# Designing a minibinder for a Glycomyces YbaB/EbfC family nucleoid-associated protein

Target sequence: MTTPDPAALRQTLGRVLDPAAARERLEERKAKFERMAEQTQQMAEQMKQLSVILTDPNGIVTVAVDSTGGLSAIELSARIQRMHPEFVSRTIMETIAEAKLRIVEQTQEVIAATVGADSETGKAVAASLRERLAADMEDRPQ

Starting binder: MDALDELLDDDIAALIARPFLKIFLKFYREDLRELREVGRTARINDPEDFREAYGELLQILRDMKKSALKFFRKIFRQARRDRRRRRRR

Co-folded model of the target and the binder:
């Protein structure tokens, strides 16, 4: 059994059959995934700690919103007892909406600082988070 | 990989980990396919080199999988346990 032309064989099989080149490629990929995992873990830990605490301009409502878009706390001034309920309700809703806008901004900053805003991971997380927060604002007429 | 499907629900950890999982599975499958090609071709050309080279390449892939699973378990399991413990109101 004669050996095929080495040059032709090398051209066809060089990428697949060279164990040293394959090892280098796999080690580089392994290092890339380990770096991505570390950066993604840092993003998750920083997002978990995000909270926006916001008081309305009149000082009658304070809300806390976490990174999920959820309302984690609400405090009302005793002054609301002498205010029209419609004004208090409107102030609560406006304060919550502003807090949600700020949590989106803070989340985008965490993404940029950890995985990078232009990374495939960063873009996918930002898109998913916007969809989740948009769903939480379902007071839209339809 | 069905165990990862059970971890993908609608909490923050799943939202963050889903893009990483997608990227990992794409490249892991490509790398596994390439490893099979190396093994088949190496077996034909030199069985002794095949055993050593294939084993080293396979170990690198196993290490990648182990690291990815450790990351996913850390992200999903700890986050869920922490949320359950916070329900003391």
């Amino acid at each position: 059994m004669t050996t095929p032309d080495p040059a032709a064989l090398r051209q066809t099989l060089g990428r697949v059959l060279d164990p040293a080149a394959a090892r280098e490629r796999l080690e580089e990929r392994k290092a890339k995934f380990e770096r991505m995992a570390e950066q993604t873990q840092q993003m998750a830990e920083q997002m978990k700690q995000l909270s926006v605490i916001l008081t309305d301009p009149n000082g009658i409502v304070t809300v806390a919103v976490d990174s999920t878009g959820g309302l984690s706390a609400i405090e009302l001034s005793a002054r609301i007892q002498r205010m029209h309920p419609e004004f208090v309700s409107r102030t609560i809703m406006e304060t919550i909406a502003e807090a949600k806008l700020r949590i989106v901004e803070q989340t985008q900053e965490v993404i940029a600082a950890t995985v990078g805003a232009d990374s495939e991971t960063g873009k996918a997380v930002a898109a998913s988070l916007r969809e989740r927060l948009a769903a939480d604002m379902e007071d839209r007429p339809q | 990989m069905d165990a990862l499907d059970e971890l993908l629900d609608d909490d923050i950890a799943a939202l963050i980990a889903r893009p990483f999982l997608k990227i990992f599975l794409k490249f892991y499958r490509e790398d596994l396919r390439e490893l099979r090609e190396v093994g088949r071709t190496a077996r034909i050309n030199d069985p002794e080199d095949f055993r050593e080279a294939y084993g080293e390449l396979l170990q690198i892939l196993r290490d990648m999988k182990k690291s990815a699973l450790k990351f996913f378990r850390k992200i999903f399991r700890q986050a869920r346990r922490d949320r359950r413990r916070r329900r003391r109101r």

Every structure and binding outcome here comes from computation rather than experiment.

## Mutant 1

Problem: Do E34Q and I60V improve or worsen predicted binding?

Solution: They worsen it, so the parent sequence, the best design so far, stays. Neutral Gln34 loses the salt bridge to target Arg25. Shorter Val60 still touches target Leu26 and Glu27 but no longer reaches Arg23 or Lys30. Either loss could matter.

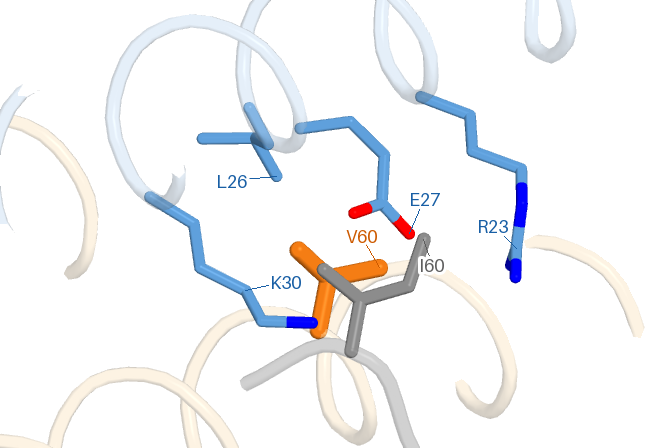
I60V beside target Arg23, Leu26, Glu27 and Lys30, with the old side chain gray, the new one orange and target residues blue. Each close-up shows one of several predicted models, with close polar atoms joined by dashes; only those that persist from model to model count as bonds in the text.

## Mutant 2

Problem: Is the F20W, I75T mutant predicted to outperform the parent sequence?

Solution: No, it underperforms. Trp20 keeps phenylalanine's contacts with target Phe33, Met36 and Ala37, while Thr75 lets go of target Gln41. The binder also shifts on the target, perhaps to fit the larger ring.

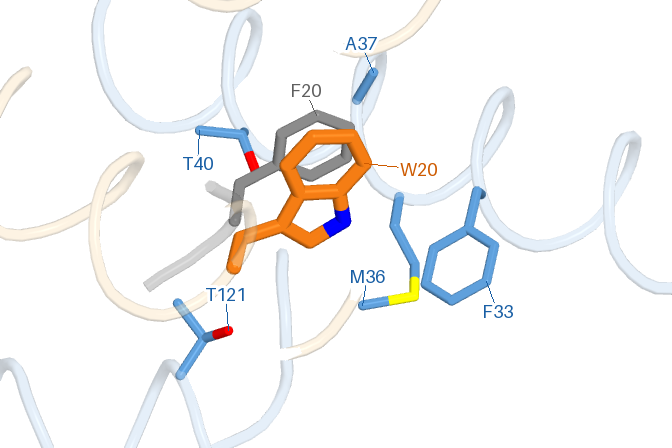
F20W among target Phe33, Met36, Ala37, Thr40 and Thr121.

## Mutant 3

Problem: Which direction does predicted affinity move with D49A and L57M?

Solution: Upward, and both changes enter the parent sequence. Ala49 rests against target Pro19, where aspartate had no stable contact. Met57 keeps leucine's partners, target Ala22, Arg23 and Leu26. Removing a charge beside a nonpolar ring may help, as may methionine's flexibility, but their effects cannot be separated.

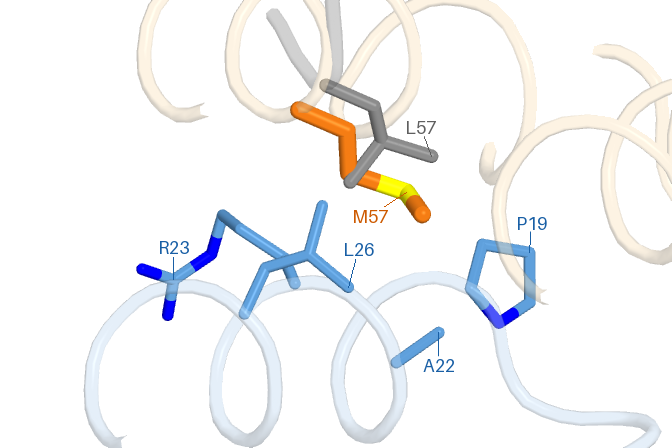
L57M beside target Pro19, Ala22, Arg23 and Leu26.

## Mutant 4

Problem: Can you tell whether E30A, E34K, A42V and Q78V improve or worsen modelled binding?

Solution: They worsen it greatly. Binder Glu30 and Glu34 had both paired with target Arg29, and Glu34 with Arg25 too. None of the four new residues holds a contact. Stripping two acids from these arginines and adding a positive lysine is a likely cause.

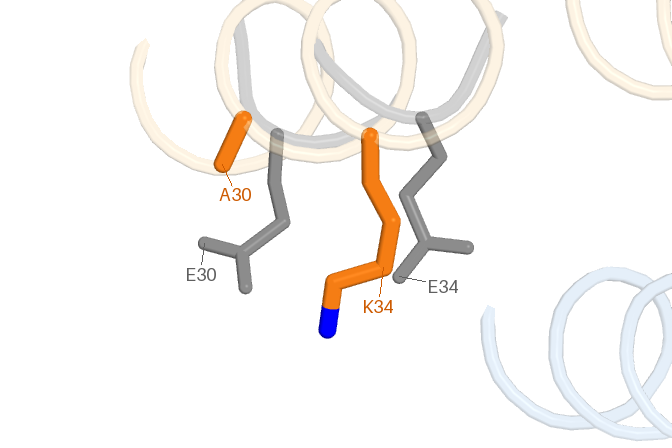
E34K and E30A, with the old binder overlaid on the new pose.

## Mutant 5

Problem: Is it correct to expect the I12V, P19D mutant to bind better than the parent sequence?

Solution: No, it is predicted to do far worse. Binder Ile12 had touched target Lys48, and binder Pro19 target Ala124. The mutant cannot be placed reliably, so its contacts are unknown. Aspartate may be a poor partner for that alanine's nonpolar methyl group.

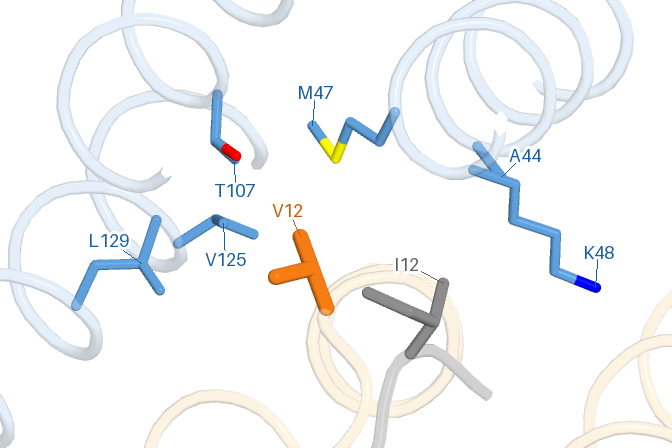
I12V with target Ala44, Met47, Lys48, Val125 and Leu129.

## Mutant 6

Problem: Which way does computed affinity go with D10R and V38Y?

Solution: Downward. Arg10 gives up the salt bridge to target Lys48 and only grazes target Thr68 and Arg132. Tyr38 keeps valine's contact with target Pro19 and adds Leu17. Packing elsewhere is both gained and lost, leaving the cause unclear.

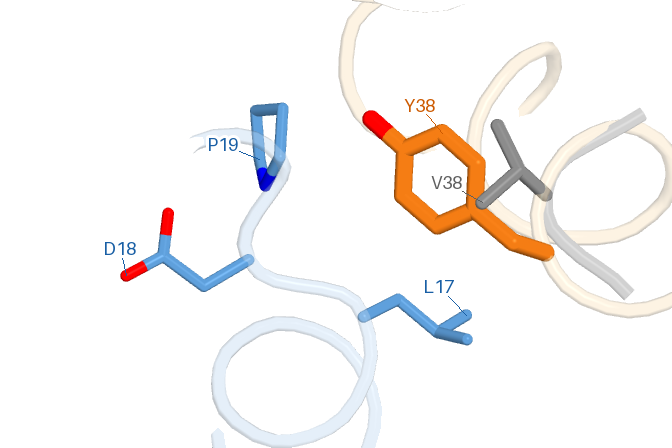
V38Y near target Leu17, Asp18 and Pro19, with the old binder overlaid on the new pose.

## Mutant 7

Problem: Do D10Q, A53W, I60Y and F71L strengthen or weaken predicted binding?

Solution: They weaken it sharply. Gln10 loses the salt bridge to target Lys48, Trp53 meets target Leu17 instead of Pro19, and Tyr60 trades target Glu27 for Arg29. Leu71 adds target Ala37. The two bulky new rings may fit poorly between closely packed helices, though no single change can be blamed.

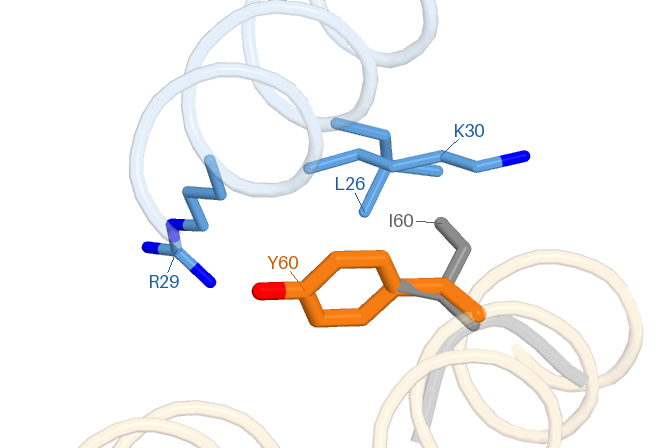
I60Y near target Leu26, Arg29 and Lys30, with the old binder overlaid on the new pose.

## Mutant 8

Problem: Does the P19D, I23V mutant beat the parent sequence in modelled binding?

Solution: No, it falls far short. Binder Pro19 had lain against target Ala124, and binder Ile23 against target Met36 and Glu120, but now no dependable complex emerges. This has happened in both mutants carrying P19D, which casts suspicion on the aspartate.

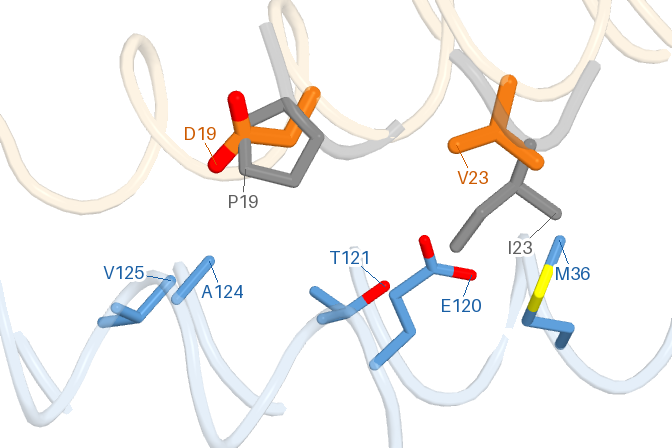
I23V and P19D overlaid on the earlier pose, near target Met36, Glu120, Thr121, Ala124 and Val125.

## Mutant 9

Problem: Where does predicted affinity move with I12V and N45Y?

Solution: It stays about level, and neither change is kept. Val12 retains target Lys48 and adds Ala44, while Tyr45 newly reaches target Pro4 and Leu9. Extra contacts need not bring a gain. That I12V is tolerated here also points toward P19D as the trouble in mutant 5.

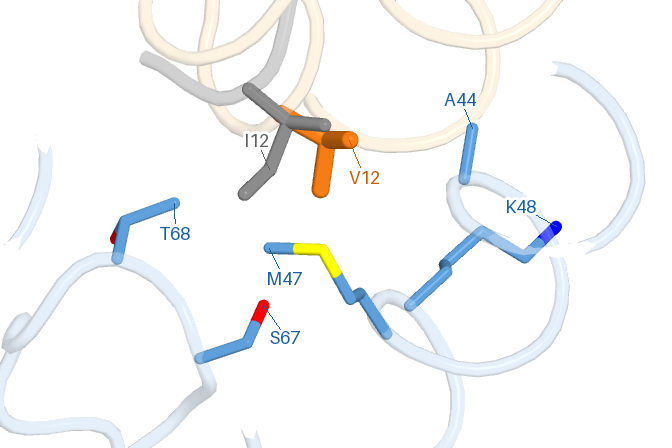
I12V among target Ala44, Met47, Lys48, Ser67 and Thr68.

## Mutant 10

Problem: Can you tell whether P19A, E56D, M57F and D63E help or hurt computed binding?

Solution: They hurt it badly. Ala19 still touches target Ala124, and Asp56 and Glu63 preserve the salt bridges to target Arg23 and Lys30. Phe57, however, keeps only target Leu26, losing Ala22 and Arg23. A rigid ring may not follow this surface as methionine does, and losing the binder's proline may also contribute.

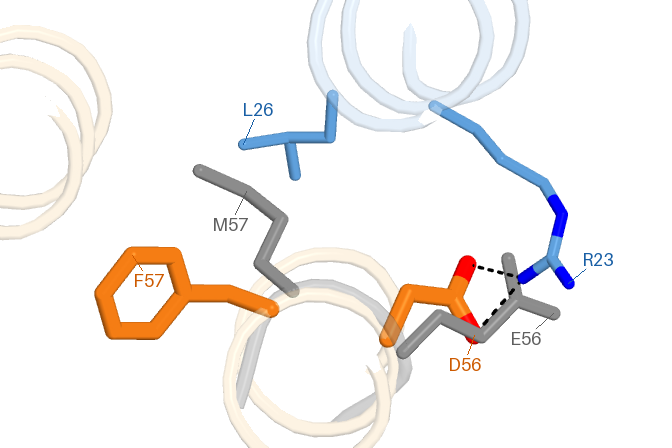
M57F and E56D near target Arg23 and Leu26, with the old binder overlaid on the new pose.

## Mutant 11

Problem: Is the A42G, F71L mutant expected to bind better than the parent sequence?

Solution: No, the prediction is far worse. Gly42 loses alanine's contact with target Pro19 and merely brushes Leu17. Leu71 keeps target Thr40 and Gln41 and adds Ala37. These contacts hardly explain so large a drop. Glycine may loosen the binder's helix, or leucine may cover less surface than phenylalanine.

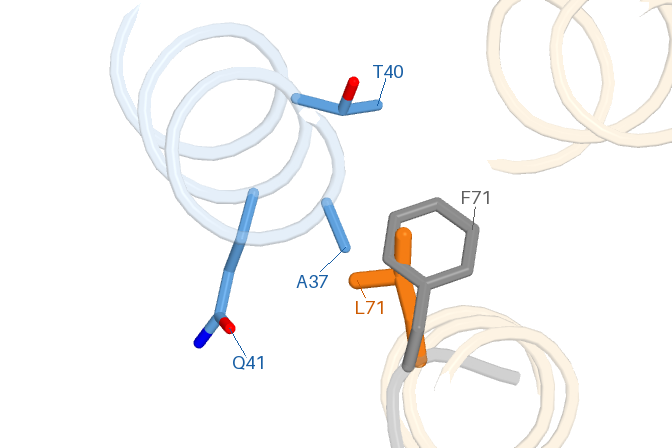
F71L beside target Ala37, Thr40 and Gln41.

## Mutant 12

Problem: Which direction does modelled affinity take with D10R, L15I, I23V and E30M?

Solution: Upward, and all four join the parent sequence. Ile15 meets target Thr68 and Arg132, where leucine met Ser128, and binder Ile12 and Ile16 gain target Ser67 and Val125, respectively. Arg10 and Met30 forfeit salt bridges to target Lys48 and Arg29, and Val23 keeps target Glu120 but loses Met36. The new packing plausibly outweighs these losses, though no change is tested alone.

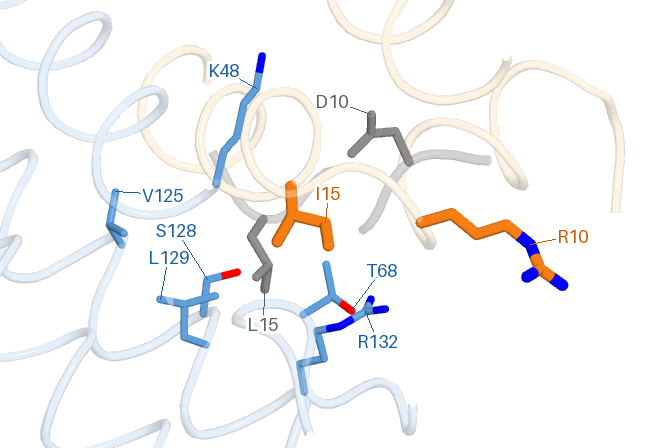
L15I and D10R near target Lys48, Thr68, Ser128 and Arg132.

## Mutant 13

Problem: Do I12V and D31N improve or worsen predicted binding?

Solution: They worsen it greatly. In this parent sequence, Ile12 spans target Met47, Lys48, Ser67 and Thr68, of which valine reaches only Thr68. Asn31 replaces a salt bridge to target Arg29 with a hydrogen bond. The earlier tolerance of I12V suggests the lost charge matters, but Ile12 now has more packing to lose.

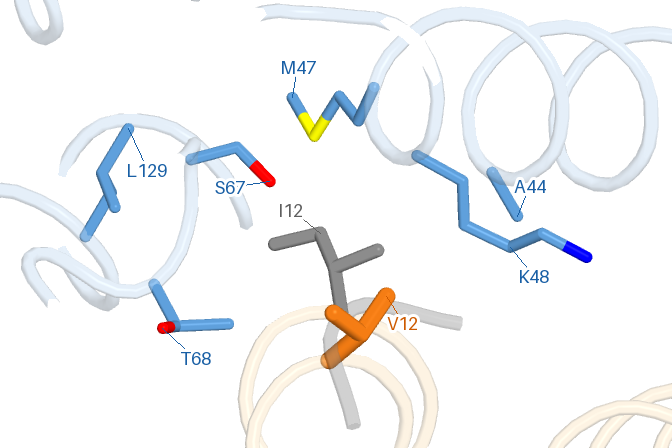
I12V among target Met47, Lys48, Ser67 and Thr68.

## Mutant 14

Problem: Is it correct to say that the F27N, V38Y mutant outperforms the parent sequence in computed binding?

Solution: No, it is on par, and the parent sequence stays. Binder Phe27 had leaned on target Arg29 and Glu120. Asn27 instead forms a hydrogen bond to that glutamate, which may compensate. Tyr38, like the valine it replaces, only skims the target.

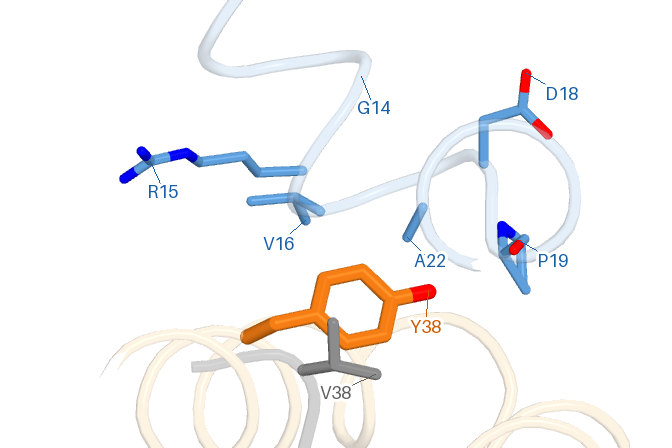
V38Y near target Gly14, Arg15, Val16, Pro19 and Ala22, with the old binder overlaid on the new pose.

## Mutant 15

Problem: Which way does predicted affinity move with I15E and I60K?

Solution: Steeply downward. Binder Ile15 had nestled against target Thr68 and Arg132, and binder Ile60 against target Leu26, Glu27 and Lys30. The mutant has no trustworthy placement. Although each new charge has a possible partner nearby, these sites may depend more on nonpolar packing, including against the carbon stems of charged side chains.

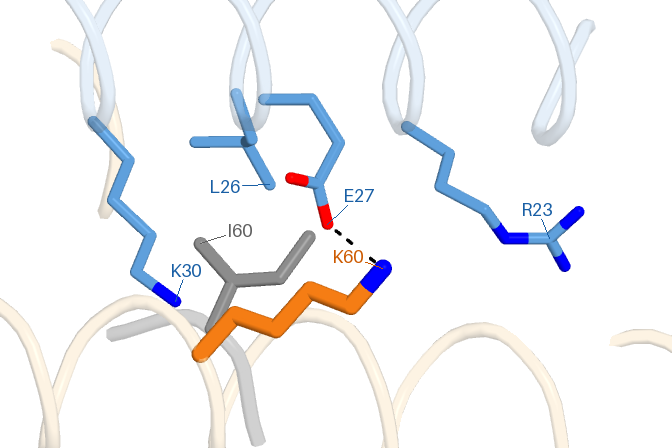
I60K with target Arg23, Leu26, Glu27 and Lys30.

## Mutant 16

Problem: Can you tell whether P19K and Q78E raise or lower modelled affinity?

Solution: They lower it a great deal. Lys19 keeps target Ala124 and Val125 but loses Ser128, and binder Ile15 slips off target Thr68. Glu78, like glutamine, is at the fringe of target Lys48. Replacing the compact proline therefore seems the likelier cause.

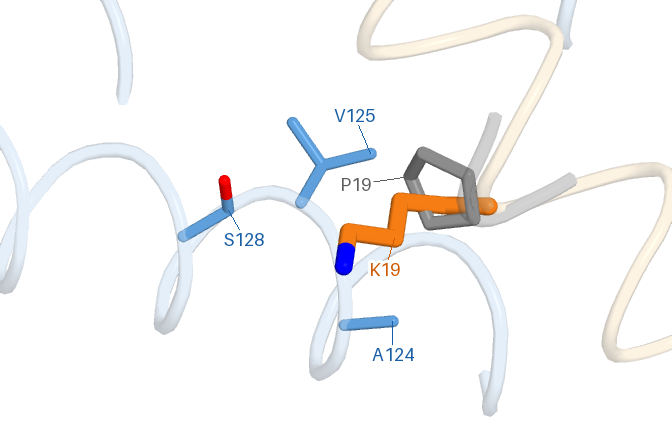
P19K beside target Ala124, Val125 and Ser128.

## Mutant 17

Problem: Is the A13T, D46G mutant predicted to outperform the parent sequence?

Solution: Yes, and both changes are carried forward. Thr13 settles against target Ala44, which alanine only brushed, and binder Gln78 gains a hydrogen bond to target Gln41. Position 46 lies in a binder loop, with no lasting target contact before or after. Closer packing may help, or glycine may ease the turn between helices.

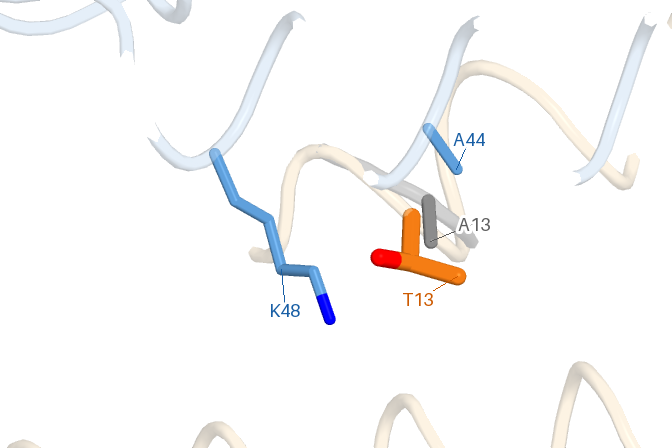
A13T beside target Ala44 and Lys48.

## Mutant 18

Problem: Where does computed affinity go with F27N, E37M, F50A and D82Q?

Solution: Essentially nowhere, so the parent sequence stands. Asn27 again swaps packing for a hydrogen bond to target Glu120, and Met37 stays peripheral. Ala50 keeps target Pro19 but loses Val16, while Gln82 gives up a salt bridge to target Lys48. The lost contacts appear dispensable, at least in this combination.

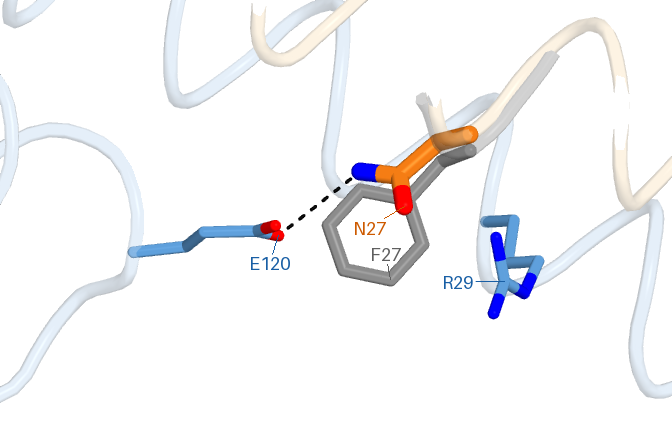
F27N beside target Arg29 and Glu120.

## Mutant 19

Problem: Do A49E and E56D improve or worsen predicted binding?

Solution: Neither; the pair looks neutral and is not kept. Glu49 makes fuller contact with target Pro19 than alanine does, and Asp56 preserves the salt bridge to target Arg23. An acid is thus tolerated at binder position 49, which weakens charge removal as an explanation for mutant 3.

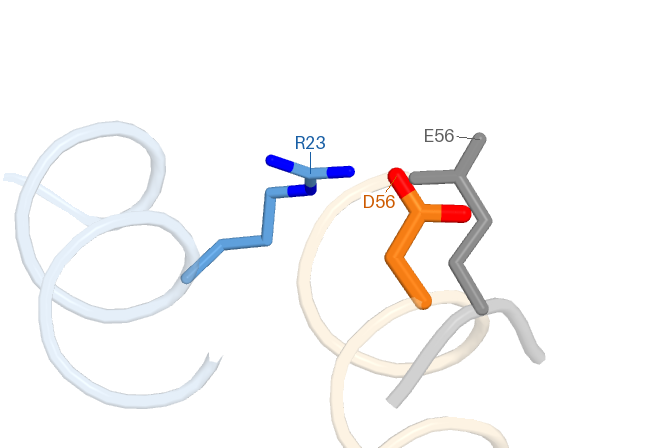
E56D beside target Arg23.

## What the target wants from a binder

The best design is mutant 17, which carries D10R, A13T, L15I, I23V, E30M, D46G, D49A and L57M. It is predicted to bind far better than the start, with a confidently modelled interface.

Final sequence: MDALDELLDRDITAIIARPFLKVFLKFYRMDLRELREVGRTARINGPEAFREAYGEMLQILRDMKKSALKFFRKIFRQARRDRRRRRRR

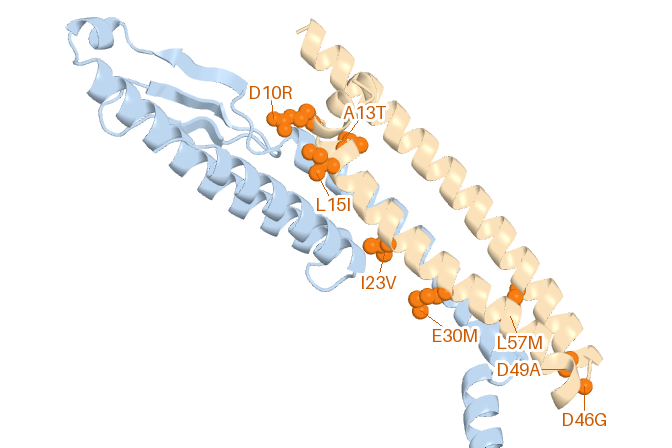
The final complex, with the target pale blue, the binder pale orange and side chains that differ from the start as orange spheres.

Along the binder's second helix, the predictions favor branched nonpolar side chains at positions 12, 15 and 16, facing target Met47, Thr68, Val125 and Arg132, with threonine at 13 against target Ala44. They favor keeping binder Pro19 against target Ala124 and Val125: every mutant replacing it fares far worse, though always alongside other changes. Binder Phe20 covers the patch around target Phe33, Met36 and Ala37.

Along the third helix, they favor methionine at 57 and isoleucine at 60 around target Leu26, a small residue at 53, and phenylalanine at 71 against target Thr40. Acids at binder positions 31, 34 and 56 complement target Arg29, Arg25 and Arg23, with either acid tolerated at 56. The salt bridges from binder positions 10, 30 and 82 appear expendable in some combinations.

The predictions argue against charges at binder positions 15, 19 and 60, bulkier aromatic residues at 20, 53, 57 and 60, removing the acids at 31 and 34, and pairing glycine at 42 with leucine at 71. Each of these preferences is inferred from changes made in groups.